Fitting a nanobody to a gene transfer agent family protein

How should a binder meet a surface that mixes acidic, basic and greasy side chains? Covering hydrocarbon usually pays, but polar groups stripped of water need new partners. That is the problem posed by a largely helical site on a gene transfer agent family protein from Sphingomonadaceae.

Target sequence: MNPLRGEVPLVLGEGDAAIRLTLKLGINALCAAEQMTGKKSRAILDDMEDPRDGPSLDTIRVLVWAGLREHHPEYHLIQVGELIEEFRVPIFNRAILDGLASSFGTAEDRKSPNPRKAKPRKKTGTG

Starting nanobody: QVQLVESGGGLVQAGGSLRLSCAASGFTVSRQNNYWYRQAPGKEREWVAAIGMLTGKNEYADSVKGRFTISRDNAKNTVYLQMNSLKPEDTAVYYCYVQNYDDYWGQGTQVTVSA

Structure prediction before any mutation:
């Protein structure tokens, strides 16, 4: 698992019996989720952050499936659904949010501090 | 570990204002979806406001839209609810809420709006 590459852990259970997976929710994962659902990524992300009822089970399952494709391609939608039934939904929600933030940043991360320093140094200062 | 502490409630006359604070520890508020809920006596807990981690969207229940504003101060790791033009029907215990592996609720802060 490499957090610099947008990878986050998904650990299900405890001790030696824990299932340890690596989730990556980058562009390829979002494209896979779009193809699977027929929805655009913005709609999928809006459902993930729905303030009234939280995300639909379909959104959770599809995003976990999509995020597992790079490192765990043997997990299909049915297998992901079975994992969600066996373990608690909040574990998956946390991993999804962490994965999306790791790949794309939070809204706070995307606020531009100083565009003058973008090239070739790539970094911007705060002041 | 994870803790949410609300403050800023009190007694206020109708038309007045209050600012609620939710101080967080054990996580960073900008890396969570942050919510305010309220519960009036004898009623179910209802959603009031939210700010999205990924989208940054501020959303409000219809009953408070235009009067309440959710915000956060990342340096203080604190979420706020600015409540203006308060009405007696806003009387409730107000809770902040996040989902971080489990559902975390604060203990609540009482807001009482007198006619």
């Amino acid at each position: 698992m490499n957090p610099l590459r947008g990878e986050v852990p998904l650990v299900l259970g405890e001790g030696d019996a824990a299932i340890r997976l690596t989730l990556k929710l980058g562009i390829n994962a979002l494209c896979a989720a779009e193809q699977m659902t027929g929805k655009k990524s913005r709609a999928i992300l809006d459902d993930m952050e729905d303030p009234r009822d939280g995300p639909s089970l379909d959104t959770i399952r599809v995003l976990v499936w999509a995020g597992l494709r790079e490192h765990h391609p043997e997990y299909h939608l049915i297998q992901v659904g079975e994992l969600i039934e066996e373990f608690r939904v909040p574990i998956f929600n946390r991993a999804i949010l962490d994965g999306l933030a790791s790949s794309f940043g939070t809204a706070e991360d995307r606020k531009s501090p100083n565009p003058r320093k973008a090239k070739p140094r790539k970094k911007t200062g705060t002041g | 570990q994870v803790q949410l502490v609300e403050s800023g409630g009190g007694l206020v006359q109708a038309g007045g204002s209050l600012r609620l604070s939710c101080a967080a520890s054990g996580f960073t508020v900008s890396r969570q979806n942050n919510y305010w809920y309220r519960q009036a006596p004898g009623k179910e807990r209802e959603w009031v406001a939210a700010i999205g981690m990924l989208t940054g969207k501020n959303e409000y229940a219809d009953s408070v839209k235009g009067r309440f504003t959710i915000s956060r101060d990342n340096a203080k790791n604190t979420v706020y609810l600015q409540m203006n033009s308060l009405k007696p029907e806003d009387t409730a215990v107000y809770y902040c809420y996040v989902q971080n592996y489990d559902d975390y609720w604060g203990q609540g802060t009482q807001v009482t709006v007198s006619a």

All structures and binding effects here are computed, and experiments might show otherwise. Numbering is sequential along each chain, with no antibody scheme. Each trial makes substitutions in the reference, the best nanobody so far, whose binding loops are CDR1, CDR2 and CDR3.

Trial 1. Problem: N33E+L54W: keep or toss, binding-wise? Solution: Toss; predicted binding worsens greatly. In the reference, N33 (CDR1) and L54 (CDR2) both rest against target E49, and the leucine's backbone hydrogen-bonds to target E49 and R110. The variant cannot be placed reliably, so charge repulsion from the glutamate and crowding by the tryptophan are only possibilities.

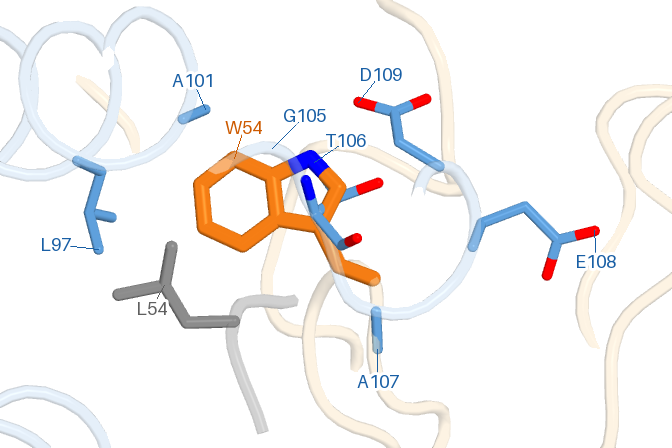
L54W laid onto the reference pose near target L97, A101 and A107, with the old side chain gray, the new one orange and target residues blue. Each close-up shows one of several predicted models, with close polar atoms joined by dashes; the text follows the consensus of the predictions, so the two can differ.

Trial 2. Problem: Is Y35R+N100V affinity-enhancing, affinity-reducing or neutral? Solution: Neutral in the prediction, so the reference stands. In CDR1, R35 keeps the tyrosine's contact with target P51 and adds a hydrogen bond to its backbone. In CDR3, V100 meets target N93 and R94, where asparagine only grazes the latter. Polar contacts lost by binder T55 and D102 may offset these gains.

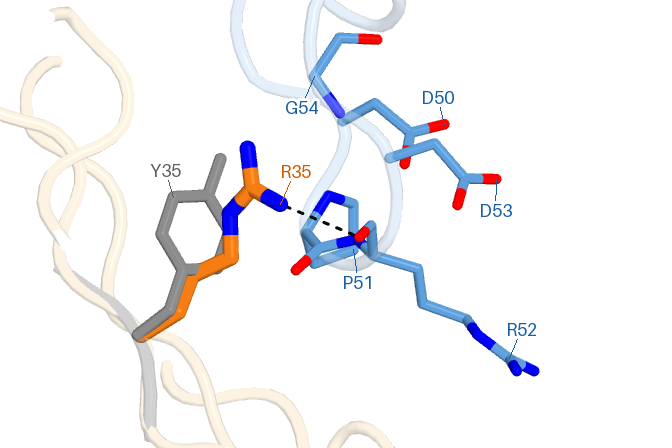
Y35R near target P51 and R52, with the old binder laid onto the new pose.

Trial 3. Problem: Judge L54W+G56L: does binding drop? Solution: Yes, predicted binding drops steeply, and no trustworthy placement emerges. Both substitutions enlarge CDR2, where L54 fits against target E49 and L100, and G56 skims target A107. The loop may lack room, though neither substitution is tested alone.

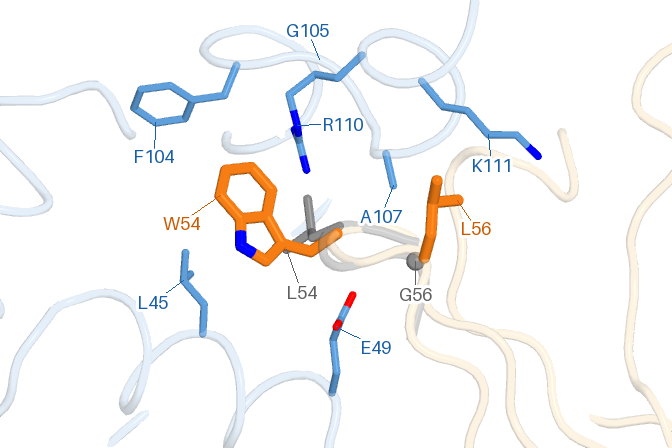
L54W+G56L near target E49, A107 and R110.

Trial 4. Problem: If we introduce S30R+G56S, should the binder improve? Solution: No, expect a large decline. CDR1 position 30 trades contact with target E108 for contact with target T106 and a salt bridge to D109, while S56 in CDR2 makes only glancing contacts. Perhaps the loop needs glycine's flexibility; the contacts give no clear answer.

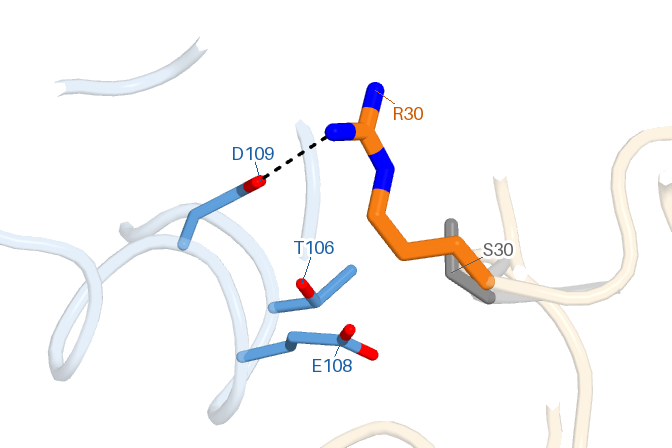
S30R near target T106, E108 and D109, with the old binder laid onto the new pose.

Trial 5. Problem: N33T+T55H: keep or toss? Solution: Toss; modelled binding is much weaker. Binder T33 gains a hydrogen bond to target E49, but H55 in CDR2 loses the backbone and side-chain bonds that threonine makes to that glutamate. The loss plausibly outweighs the gain.

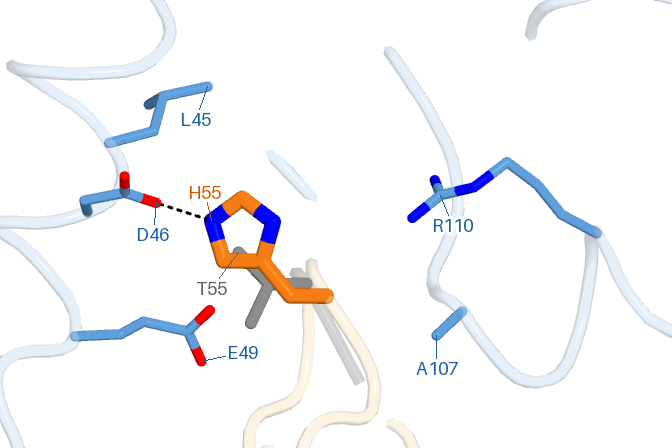
T55H near target L45, D46 and E49.

Trial 6. Problem: How would you classify N33H+T55Y: affinity-enhancing, affinity-reducing or neutral? Solution: Affinity-reducing, by prediction. Binder H33 reaches target L97, and Y55 lies against target L45 and E49. However, threonine's side-chain bond to target E49 is gone, and binder L54 no longer nestles against that residue. The rings may disturb the fit around the glutamate.

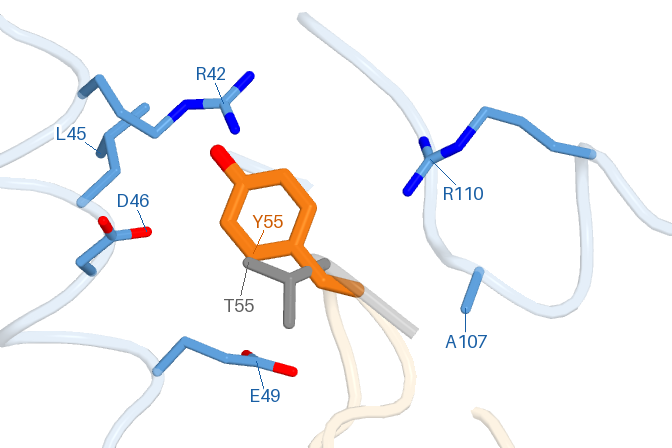
T55Y near target R42, L45 and E49.

Trial 7. Problem: Judge Y35I+L54N: does binding drop? Solution: Yes, it is predicted to drop. Binder I35 still touches target P51. N54 retains leucine's backbone hydrogen bonds but loses its packing against target E49 and L100, suggesting that a nonpolar side chain matters here, although Y35I could contribute.

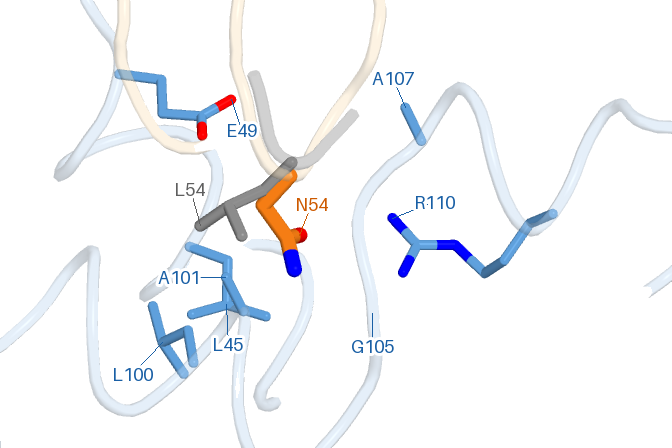
L54N near target E49, L100 and R110.

Trial 8. Problem: With Q32E+T55F, should we expect improvement? Solution: No, expect a decline. In CDR1, E32 turns a hydrogen bond with target R94 into a salt bridge. F55 gives up bonding to target E49 to lie against target R42 and L45, while binder K57 ends up near the like-charged R42. Both the lost bonds and the repulsion could hurt.

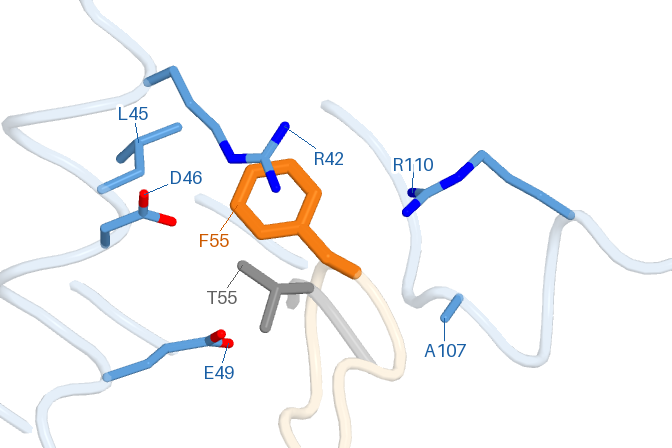
T55F near target R42, L45 and E49.

Trial 9. Problem: M53L+T55S: keep or toss? Solution: Toss; computed binding worsens. Both CDR2 substitutions are conservative. Like methionine, L53 touches target L97 and T106, and S55 preserves threonine's hydrogen bonds to target E49. The contacts do not explain the decline.

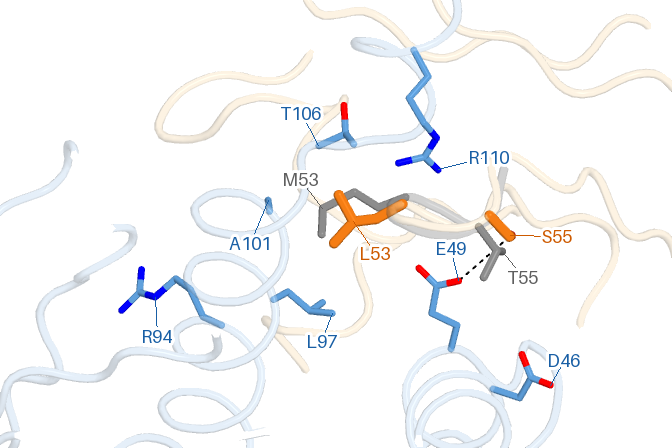
M53L+T55S near target E49, L97 and T106.

Trial 10. Problem: Is G52L+T55S affinity-enhancing, affinity-reducing or neutral? Solution: Predicted to be affinity-enhancing, it becomes the reference. In CDR2, L52 presses against target E49, which glycine hardly reaches, while S55 maintains the hydrogen bonds there. Framework W47 also gains a bond to the backbone of target P51. Since T55S also appears in the unsuccessful trial 9, leucine filling a gap is the likelier cause, though it is not isolated.

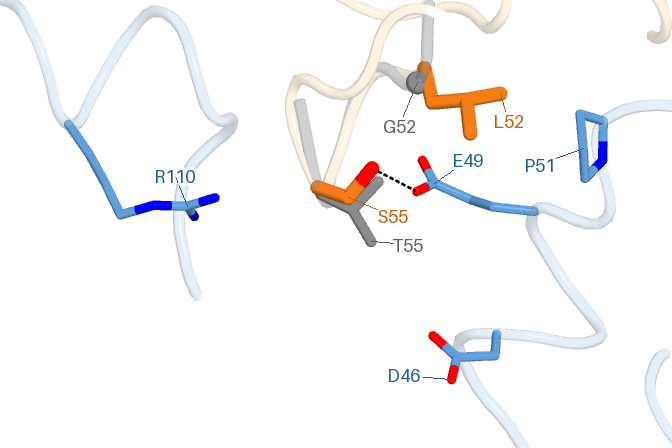
G52L+T55S near target D46, E49 and P51.

Trial 11. Problem: Judge M53L+D103Q: does binding drop? Solution: No, predicted binding holds steady, and the reference stays. Binder position 53 loses contact with target L97 and A101, but neighboring L54 picks up both, perhaps compensating. CDR3 position 103 has no lasting target contact as either residue.

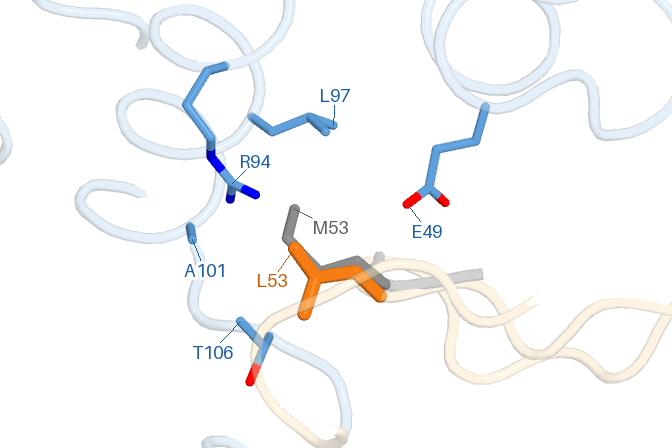
M53L near target L97, A101 and T106.

Trial 12. Problem: If we introduce D102E, should the binder improve? Solution: Yes, improvement is expected, and E102 is carried forward. Surprisingly, the longer CDR3 side chain loses the salt bridge to target R88 and only brushes that residue and target P90. Meanwhile, binder R31 and Q32 gain hydrogen bonds to target R94, and binder L54 reaches target L97. This lone substitution earns the credit, but its effect may be indirect.

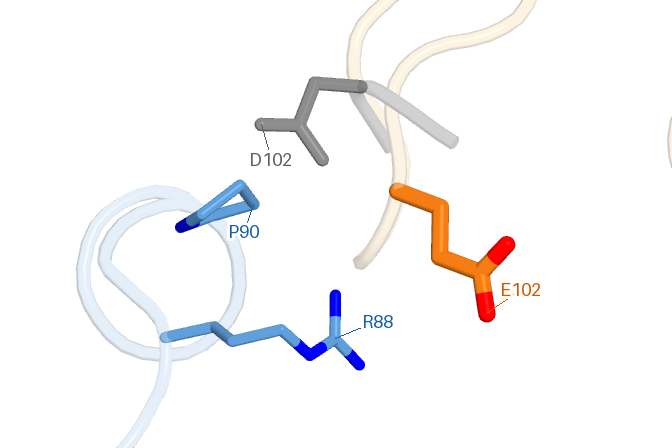
D102E near target R88 and P90.

Trial 13. Problem: S30F+L52A: keep or toss? Solution: Toss; predicted binding worsens sharply. F30 still meets target E108 and A52 still meets target E49, but binder L54 loses target L97 and A101, and binder R31 loses its salt bridge. Alanine may support CDR2 less well than leucine, or phenylalanine may suit its acidic neighbor poorly.

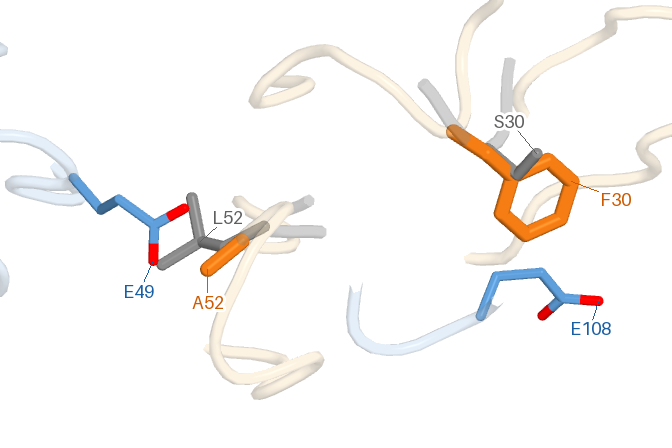
S30F+L52A near target E49 and E108.

Trial 14. Problem: How would you classify R31S+M53K: affinity-enhancing, affinity-reducing or neutral? Solution: Strongly affinity-reducing in the model. In CDR1, S31 loses arginine's backbone bond to target R94 and salt bridge to target D109. K53 pairs with target D98 but surrenders packing against target L97 and T106. A new charge pair may be poor payment for that packing, though either substitution could be responsible.

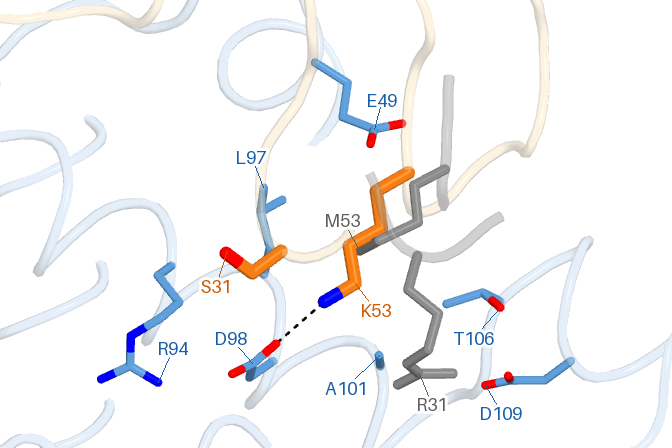
R31S+M53K near target R94, L97, D98 and D109.

Trial 15. Problem: Judge R31N+Q32V: does binding drop? Solution: No, predicted binding climbs, making this the reference. N31 keeps the backbone bond to target R94 and exchanges the salt bridge with target D109 for hydrogen bonding and packing with target R121. A neutral amide plausibly suits that arginine better than another positive charge would. V32 loses its bond to target R94, but binder N100 gains one. The two substitutions' contributions cannot be separated.

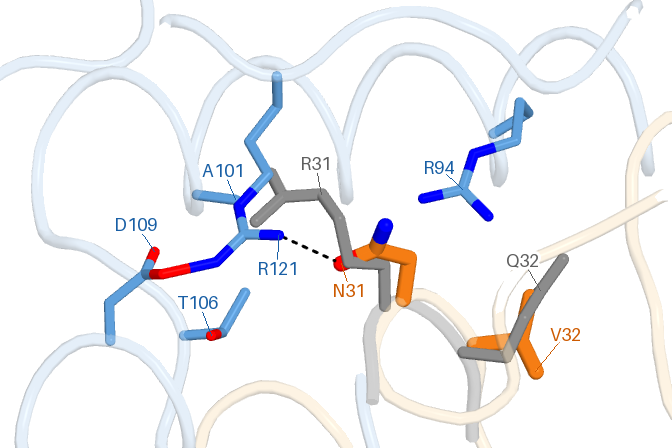
R31N+Q32V near target R94, D109 and R121.

Trial 16. Problem: With N33P+N100Y, should we expect improvement? Solution: No, expect a decline. Binder position 33 shifts from target E49 to L97, and Y100 replaces a hydrogen bond to target R94 with packing. Binder S55 also loses its side-chain bond to target E49. These losses may outweigh a salt bridge gained between binder E102 and target R88.

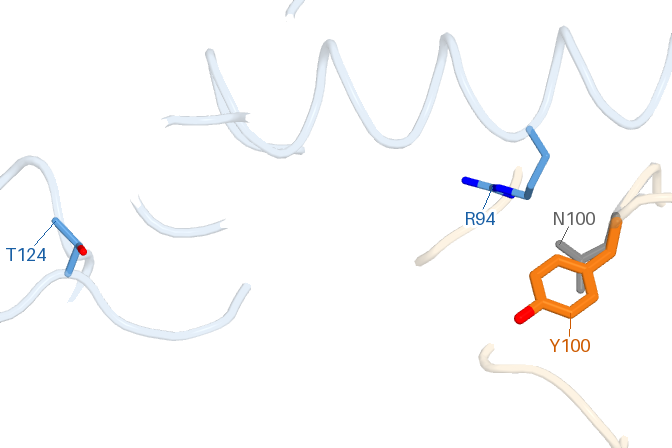
N100Y near target R94 and T124.

The best design comes from trial 15 and carries R31N+Q32V+G52L+T55S+D102E. It is predicted to bind far better than the start, with a confidently modelled interface.

Final nanobody: QVQLVESGGGLVQAGGSLRLSCAASGFTVSNVNNYWYRQAPGKEREWVAAILMLSGKNEYADSVKGRFTISRDNAKNTVYLQMNSLKPEDTAVYYCYVQNYEDYWGQGTQVTVSA

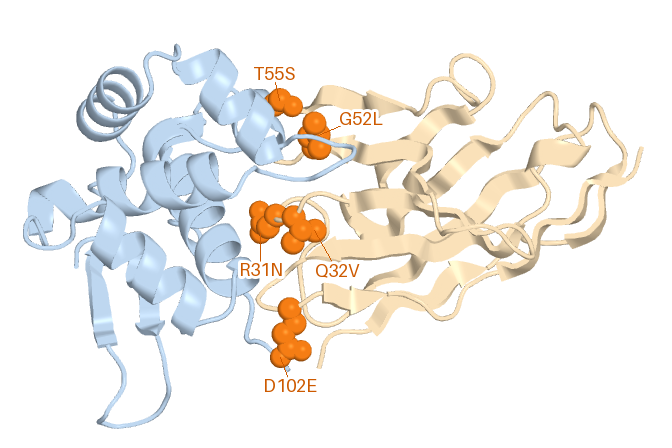
The whole final complex, with the target pale blue, the binder pale orange and side chains that differ from the start as orange spheres.

What does this target want? The predictions favor a CDR2 fitted closely around target E49: leucine at binder position 52, nonpolar M53 and L54 reaching the patch around target L97, and a small hydroxyl side chain at 55. The loop's backbone adds hydrogen bonds to target E49, A107 and R110.

Around that core, they favor neutral amides on the binder: N31 at target R121, N33 at target E49, Q99 at target N93 and N100 at target R94. The binder's aromatic Y35 and W47 cover target P51, and its Y101 lies against target R94. Glutamate is preferred to aspartate at binder position 102, despite making little contact.

The predictions disfavor variants with rings at binder position 55, tryptophan or asparagine at 54, lysine at 53, or replacements for S30, N33 or G56, although all this evidence comes from paired substitutions. They also give little reason to chase salt bridges, since several poorer variants gain one and two improved variants give one up.